# A helical minibinder against a STAS domain

The starting design is a 72-residue minibinder that rests its first, second and fifth helices on a STAS domain-containing protein from Chloroflexota.

Target sequence: MIVAALAIHHSRRMNMDLVQTSQMQGNVPVTVFHIQDRINLSNYKLMEDAAKQAYENGTRDLVIDLSKTDSLTSIGIRALVAIYKLLGTDGGKHLKLAGVIPPMREMFNVAGITGFIEIYDTVDEAVASF

Starting design: SENDNWFMEALKDPRKKKLLKKLFEMVIKEGGKKMSKEEKKELVRKEWKELFPDEDPEDPVATVLDIAEYYQ

Structure prediction before any mutation:
Amino acid sequence: MIVAALAIHHSRRMNMDLVQTSQMQGNVPVTVFHIQDRINLSNYKLMEDAAKQAYENGTRDLVIDLSKTDSLTSIGIRALVAIYKLLGTDGGKHLKLAGVIPPMREMFNVAGITGFIEIYDTVDEAVASF
Amino acid sequence: SENDNWFMEALKDPRKKKLLKKLFEMVIKEGGKKMSKEEKKELVRKEWKELFPDEDPEDPVATVLDIAEYYQ
Repeated sequence: MIVAALAIHHSRRMNMDLVQTSQMQGNVPVTVFHIQDRINLSNYKLMEDAAKQAYENGTRDLVIDLSKTDSLTSIGIRALVAIYKLLGTDGGKHLKLAGVIPPMREMFNVAGITGFIEIYDTVDEAVASF
Repeated sequence: SENDNWFMEALKDPRKKKLLKKLFEMVIKEGGKKMSKEEKKELVRKEWKELFPDEDPEDPVATVLDIAEYYQ
């Protein structure tokens, strides 16, 4: 019973709860996505779709908190670039990352991500940077 | 799956890490912007096979192209 219930709950969370959203007020209003799991082929669209929906609802500045993300595949990096471009239609830098663990920071550096997407140690620092 | 963590696993090998960094730089920089998708694939394939001739270059080709094609 408990094991089966936990398995069902976990499955639903991966499909429905990957992105927990909060709103913070820095120098400007900032939406924060708290990513709850690793990002791969099975769930990267949930993050992309959340960003699209937030943008359609007025979000212009976004922080993605990756502090609970222990791995991210190449398709997940592609999703981050797609979100960067979605928010950057005015030429501004409106996507920032927070809490990226060292192995993922290295992967982002190798792929050239750190050249255009800013990464901060904490959500508060990222929000303040806008 | 085969492509889920290939990139992160490849970075554990210093030779693969150095080559991947070189390949991303070559494909993203000004010269790479003038290359067709097929030219980029062939560049990655050629460079990978030079250092790892017994490996199938499909994973590094997919990894570099999945990411690099989204750069402006």

Binder Phe7, Leu11 and Phe24 gather around a nonpolar patch formed by target Met107, Val110 and Ala111, beside a salt bridge from binder Lys17 to target Glu106. Helix 5 lies along the target helix bearing Ser74, Ile77, Arg78, Val81 and Lys85.

All structures and outcomes here are computed predictions; none comes from an experiment. Each round makes substitutions in the working design, the best binder so far.

## 1. p.Asp66Trp

Binder Asp66, in helix 5, rests against target Ser74. Tryptophan here is predicted to weaken binding and is not kept. The indole retains that contact and also reaches target Arg78, so the added surface brings no benefit. A bulky aromatic group may be a poor match for this polar edge.

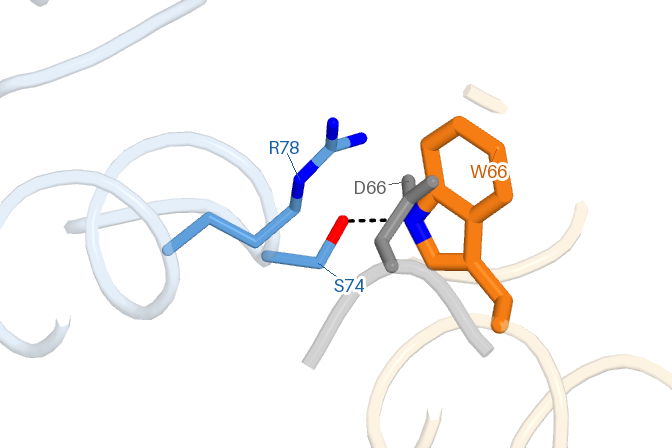
Binder p.Asp66Trp beside target Ser74 and Arg78, with the old side chain gray, the new one orange and target residues blue. These views use one predicted model apiece and draw its polar contacts as dashes; the discussion ignores those that don't recur across predictions.

## 2. p.Met8Glu + p.Lys21Arg + p.Tyr70Ala

Binder Met8, in helix 1, touches target Ser71, Pro103, Met104 and Met107, and Lys21, in helix 2, meets target Val110. In helix 5, Tyr70 lies against target Arg78 and Val81, its backbone hydrogen-bonded to target Lys85.

Together the substitutions are predicted to strengthen binding, and all enter the working design. Glu8 only grazes the target, Arg21 adds a hydrogen bond to target Asn109, and Ala70 keeps the tyrosine's partners. Arginine's broad hydrogen-bonding head may help, but no substitution can be credited alone.

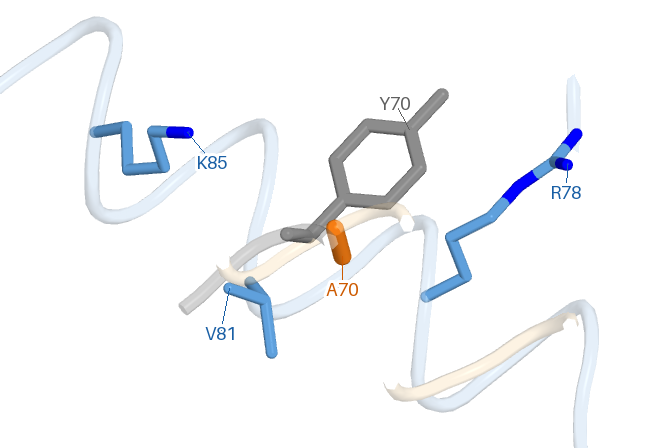
Binder p.Tyr70Ala with target Arg78, Val81 and Lys85.

## 3. p.Phe24Tyr

Binder Phe24, in helix 2, covers target Val110 and Ala111. Adding a hydroxyl is predicted to weaken binding, so phenylalanine stays. Tyr24 touches the same residues, while a hydrogen bond from binder Asn5 to target Ser71 disappears. The hydroxyl gains no target partner and may be costly to strip of water at this nonpolar patch.

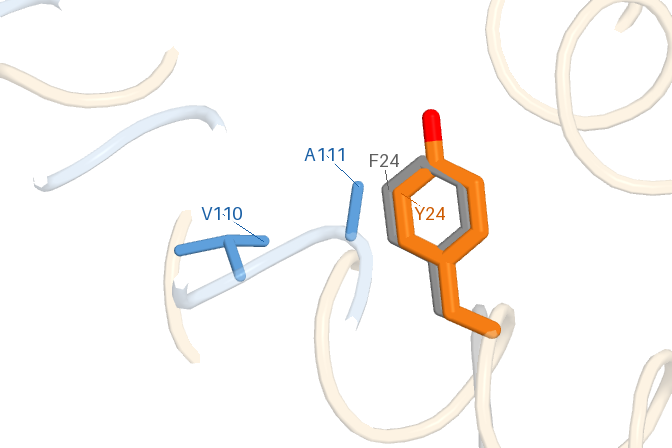
Binder p.Phe24Tyr with target Val110 and Ala111.

## 4. p.Asp66Gln + p.Ile67Val

Binder Asp66 now hydrogen-bonds to target Ser74, and neighboring Ile67 touches target Ser74, Ile77 and Ala111. Predicted binding is about the same with this pair, and the working design stands. Gln66 keeps the serine bond and adds one to the backbone of target Ile75, while the shorter Val67 loses target Ala111. A polar gain may offset a packing loss.

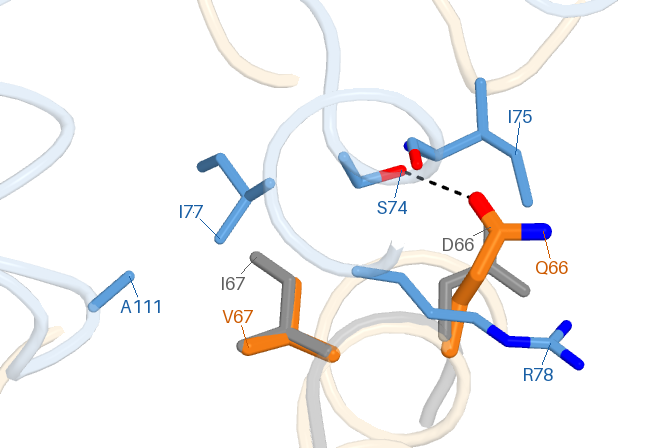
Binder p.Asp66Gln + p.Ile67Val with target Ser74, Ile75, Ile77, Arg78 and Ala111.

## 5. p.Phe24Tyr + p.Lys37Glu

Binder Phe24 sits on target Val110 and Ala111, whereas Lys37, in helix 4, has no lasting target contact. The pair is predicted to weaken binding greatly and is dropped. Tyr24 keeps the ring's partners, but binder Phe7 loses target Val110. The loss exceeds that of round 3, implicating Glu37 in this combination, although it too has no stable contact that would explain why.

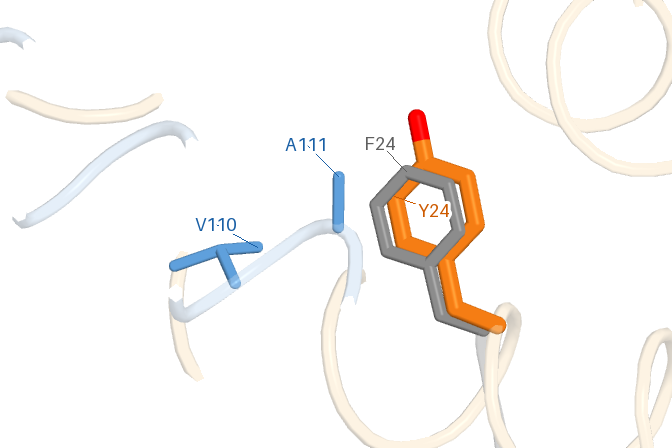
Binder p.Phe24Tyr against target Val110 and Ala111.

## 6. p.Phe7Pro + p.Phe24Asp + p.Ile67Met

Binder Phe7, in helix 1, touches target Ile77, Met107 and Val110. Phe24 covers target Val110 and Ala111, and Ile67 meets target Ser74, Ile77 and Ala111. These substitutions are predicted to weaken binding severely, and none is kept. The variant cannot be placed reliably, so its contacts are unknown. Proline may disturb the helix, and aspartate would bring charge to a nonpolar surface.

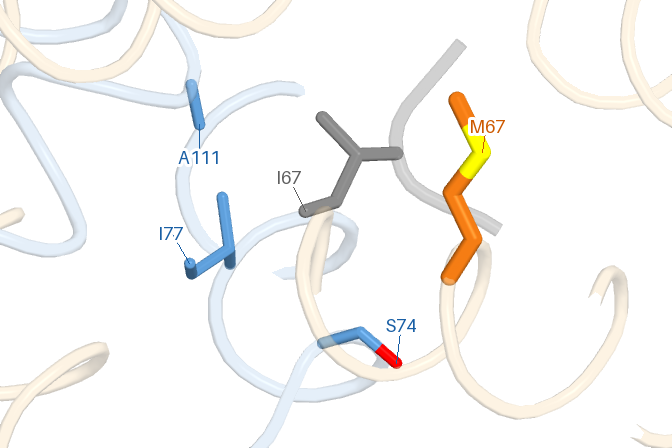
Binder p.Ile67Met, laid onto the working design's pose, with target Ser74, Ile77 and Ala111.

## 7. p.Tyr71Ile

Binder Tyr71, in helix 5, touches target Phe116 and hydrogen-bonds to the backbone of target Ala111. Isoleucine is predicted to strengthen binding and joins the working design. It gives up the hydrogen bond and nestles among target Val81, Ile113 and Phe116, suggesting that a branched aliphatic group fits this hydrophobic cluster better. Elsewhere, binder Glu8 gains hydrogen bonds to target Ser71 and the Leu72 backbone, and binder Asp66 leaves target Ser74.

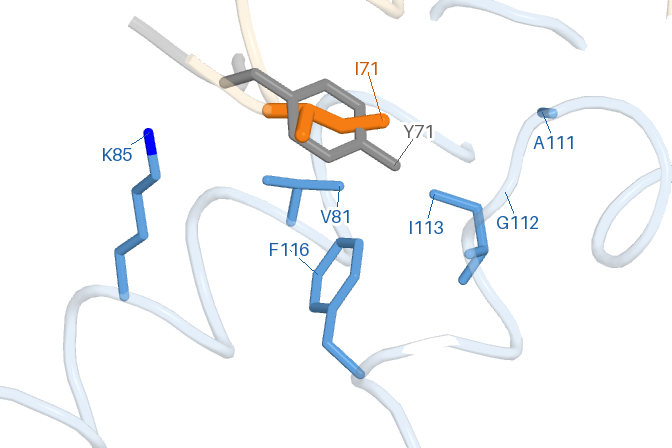
Binder p.Tyr71Ile with target Val81, Lys85, Ala111, Gly112, Ile113 and Phe116.

## 8. p.Arg21Lys + p.Ala70Val + p.Gln72Tyr

Binder Arg21 engages target Asn109 and Val110, Ala70 meets target Arg78, Val81 and Lys85, and terminal Gln72 brushes that lysine. The set is rejected, as it is predicted to weaken binding sharply. Val70 and Tyr72 find no new partners, Lys21 lacks the bond to target Asn109, and binder Ile71 loses target Ile113. Either loss could contribute.

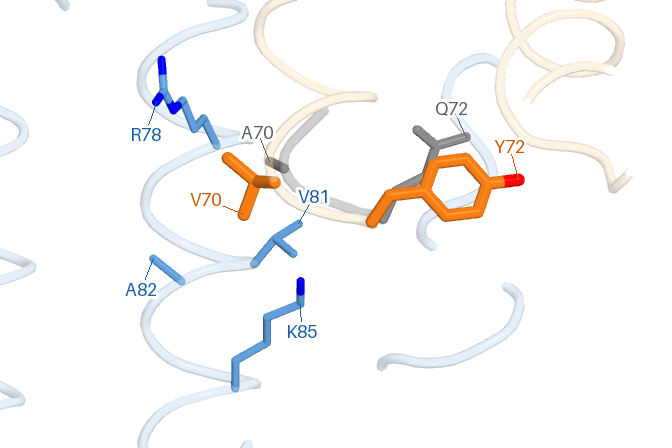
Binder p.Ala70Val + p.Gln72Tyr with target Arg78, Val81, Ala82 and Lys85.

## 9. p.Asp4Glu

Binder Asp4, in helix 1, touches Thr73 in a target loop. Lengthening it leaves predicted binding essentially unchanged, and aspartate stays. Glu4 additionally reaches target Asn40 and Leu41, hydrogen-bonding to the latter's backbone. Competition from water and the cost of ordering a longer side chain may cancel the gain.

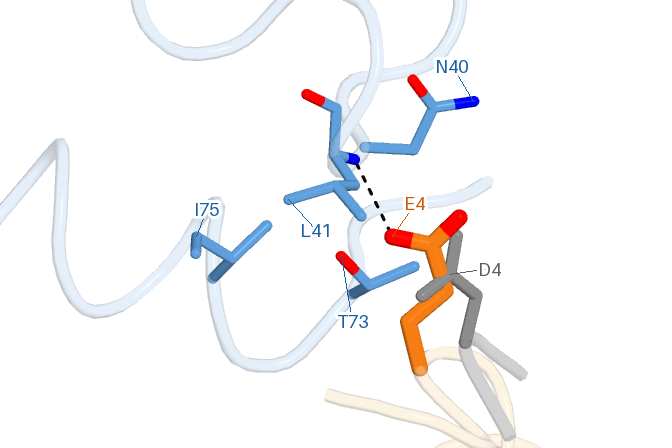
Binder p.Asp4Glu with target Asn40, Leu41, Thr73 and Ile75.

## 10. p.Glu8Val + p.Lys17Tyr + p.Ile28Tyr

Binder Glu8 hydrogen-bonds to the target loop at Ser71 and Leu72 and touches target Met107. In helix 2, Lys17 pairs with target Glu106 and touches target Val110, while Ile28 skims target Ala111.

The combination is predicted to weaken binding and is set aside. Val8 keeps only the methionine contact, Tyr17 replaces the salt bridge with a hydrogen bond, and Tyr28 bonds to the backbone of target Ala111. The lost loop bonds and charge pair plausibly outweigh these additions.

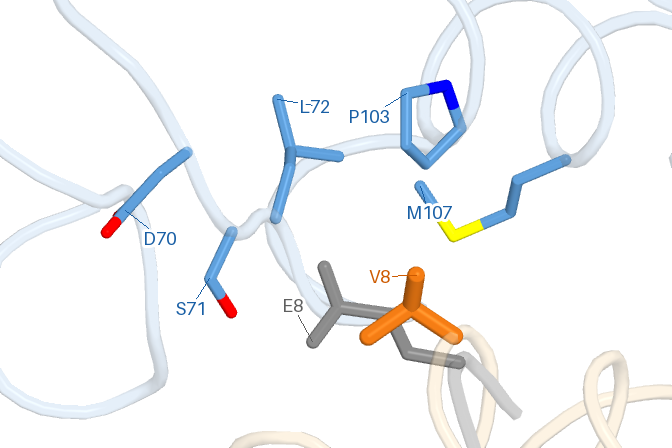
Binder p.Glu8Val with target Asp70, Ser71, Leu72, Pro103 and Met107.

## 11. p.Glu47His + p.Asp66Asn

Binder Glu47, in helix 4, has no persistent target partner, and Asp66 now only brushes target Arg78. Replacing both is predicted to weaken binding greatly, so both acids remain. Asn66 hydrogen-bonds to the arginine, but binder Phe7 loses target Ile77 and Ala111. Altered charge or looser packing may matter, though the two substitutions cannot be separated.

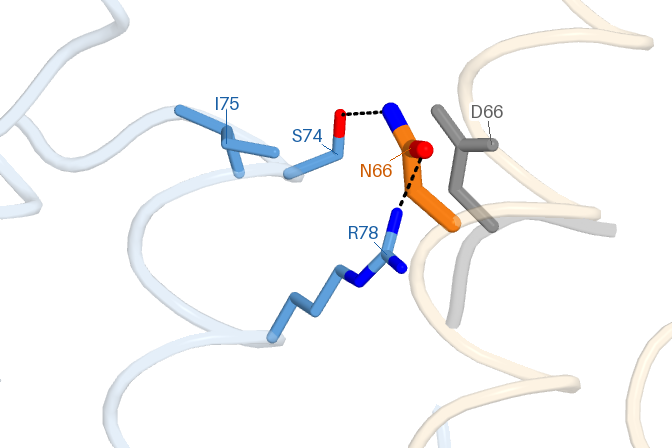
Binder p.Asp66Asn with target Ser74, Ile75 and Arg78.

## 12. p.Phe24Met + p.Asp66Gln + p.Ile71Tyr

Binder Phe24 covers target Val110 and Ala111, Asp66 grazes target Arg78, and Ile71 sits among target Val81, Ile113 and Phe116. This variant is predicted to weaken binding by a wide margin and is discarded. Gln66 hydrogen-bonds to target Ser74 and the Ile75 backbone, but Met24 loses target Val110 and Tyr71 loses target Ile113. Round 7 suggests that restoring tyrosine accounts for part of the cost.

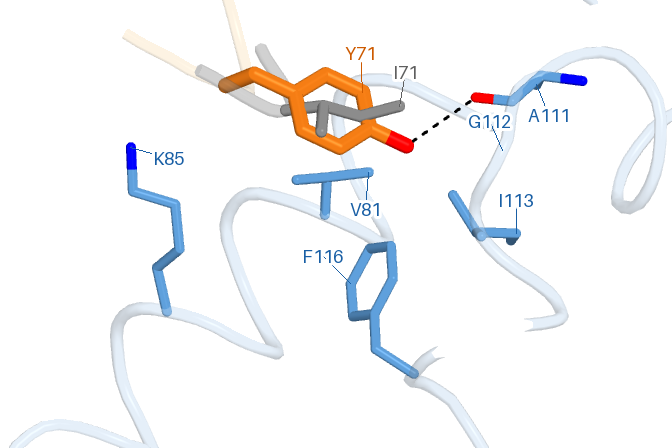
Binder p.Ile71Tyr with target Val81, Lys85, Ala111, Gly112, Ile113 and Phe116.

## 13. p.Phe7Met + p.Arg21Gln + p.Asp66Met

Binder Phe7 spans target Ile77, Met107, Val110 and Ala111, Arg21 engages target Asn109 and Val110, and Asp66 skims target Arg78. Changing all three is predicted to weaken binding markedly, and the working design stands. Met7 retains only target Met107 and Ala111, Gln21 loses the asparagine bond, and Met66 leans on target Arg78. The binder shifts and helix 5 sheds contacts, suggesting a disturbance across the interface.

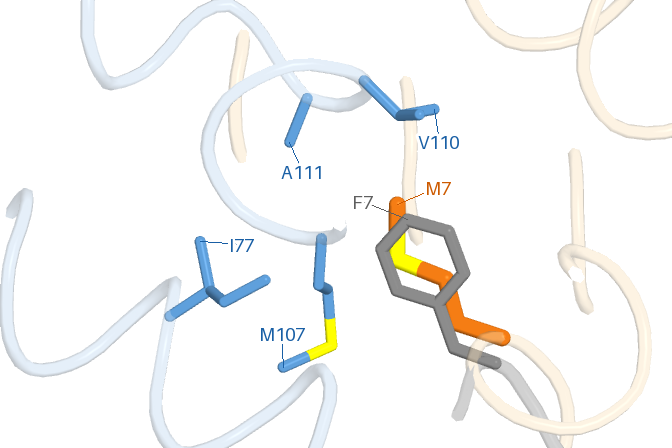
Binder p.Phe7Met with target Ile77, Met107, Val110 and Ala111.

## 14. p.Leu11Ala

Binder Leu11, in helix 1, lies against target Met107 and Val110. This truncation alone is predicted to weaken binding greatly and is not adopted. Ala11 scarcely reaches the methionine, binder Phe7 loses target Val110, and binder Arg21 loses its bond to target Asn109. Leucine's bulk probably both covers the patch and steadies its neighbors.

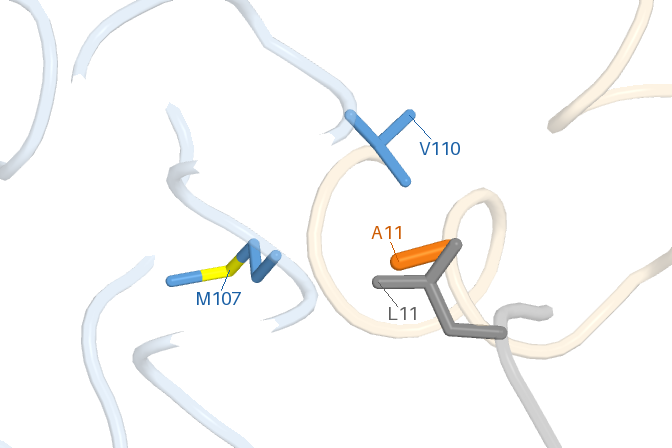
Binder p.Leu11Ala with target Met107 and Val110.

## 15. p.Asp4Glu + p.Leu11Met

Binder Asp4 touches target Thr73, and Leu11 meets target Met107 and Val110. The pair is predicted to strengthen binding and is carried forward. Glu4 again bonds to the backbone of target Leu41, while Met11 keeps leucine's partners and extends to target Glu106. Because p.Asp4Glu alone is neutral, the longer, flexible methionine likely supplies the gain, by itself or in concert with Glu4.

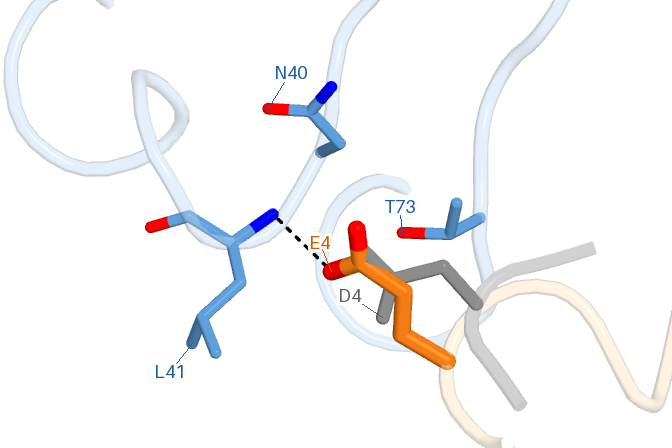
Binder p.Asp4Glu with target Asn40, Leu41 and Thr73.

## 16. p.Ile67Gln

Binder Ile67 now rests on target Ser74 and Ile77. Glutamine is predicted to weaken binding substantially, so isoleucine stays. Gln67 touches only target Ile77, and its polar amide is probably a poor partner for that hydrocarbon side chain.

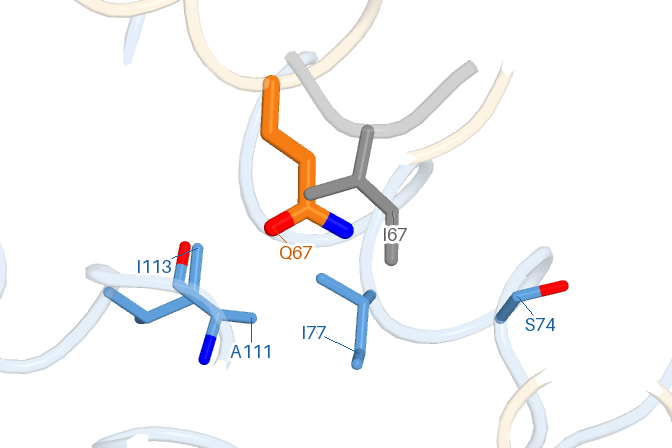
Binder p.Ile67Gln with target Ser74, Ile77, Ala111 and Ile113.

## The resulting design

The best design overall emerges from round 15 and carries p.Asp4Glu + p.Met8Glu + p.Leu11Met + p.Lys21Arg + p.Tyr70Ala + p.Tyr71Ile. Together these are predicted to strengthen binding greatly over the start, with a confidently modelled interface.

Final sequence: SENENWFEEAMKDPRKKKLLRKLFEMVIKEGGKKMSKEEKKELVRKEWKELFPDEDPEDPVATVLDIAEAIQ

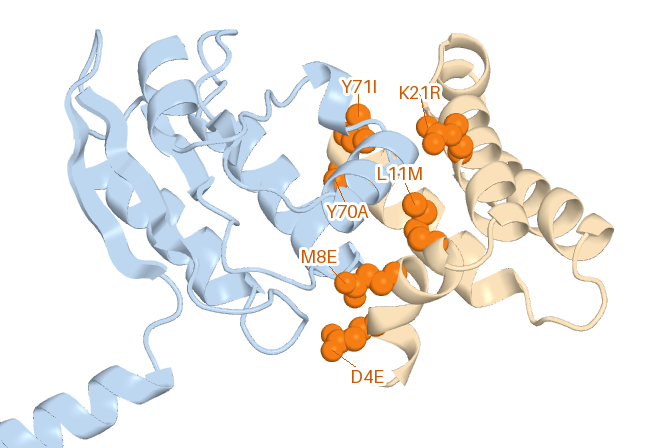
The final complex, with the target pale blue, the binder pale orange and side chains that differ from the start as orange spheres.

## What this target wants from a binder

The predictions favor nonpolar cover over two adjoining target surfaces. Around target Met107, Val110 and Ala111, they favor phenylalanine at binder positions 7 and 24 and a large nonpolar residue such as methionine at 11, although position 7 is varied only in combinations. Across target Ile77, Val81, Ile113 and Phe116, they favor isoleucine at binder positions 67 and 71, with alanine sufficient at 70.

At the rim, the favored design is polar. Binder Glu8 hydrogen-bonds to target Ser71 and Leu72, and binder Glu4 to target Leu41. Binder Arg21 bonds to target Asn109 and now forms the salt bridge with target Glu106, which binder Lys17 still touches. The individual value of these contacts is less certain.

The predictions disfavor shrinking binder position 11, adding polarity at 24 or 67, and placing tryptophan at 66. They also counsel care with charged residues away from the interface, and against giving up nonpolar fit for an extra hydrogen bond.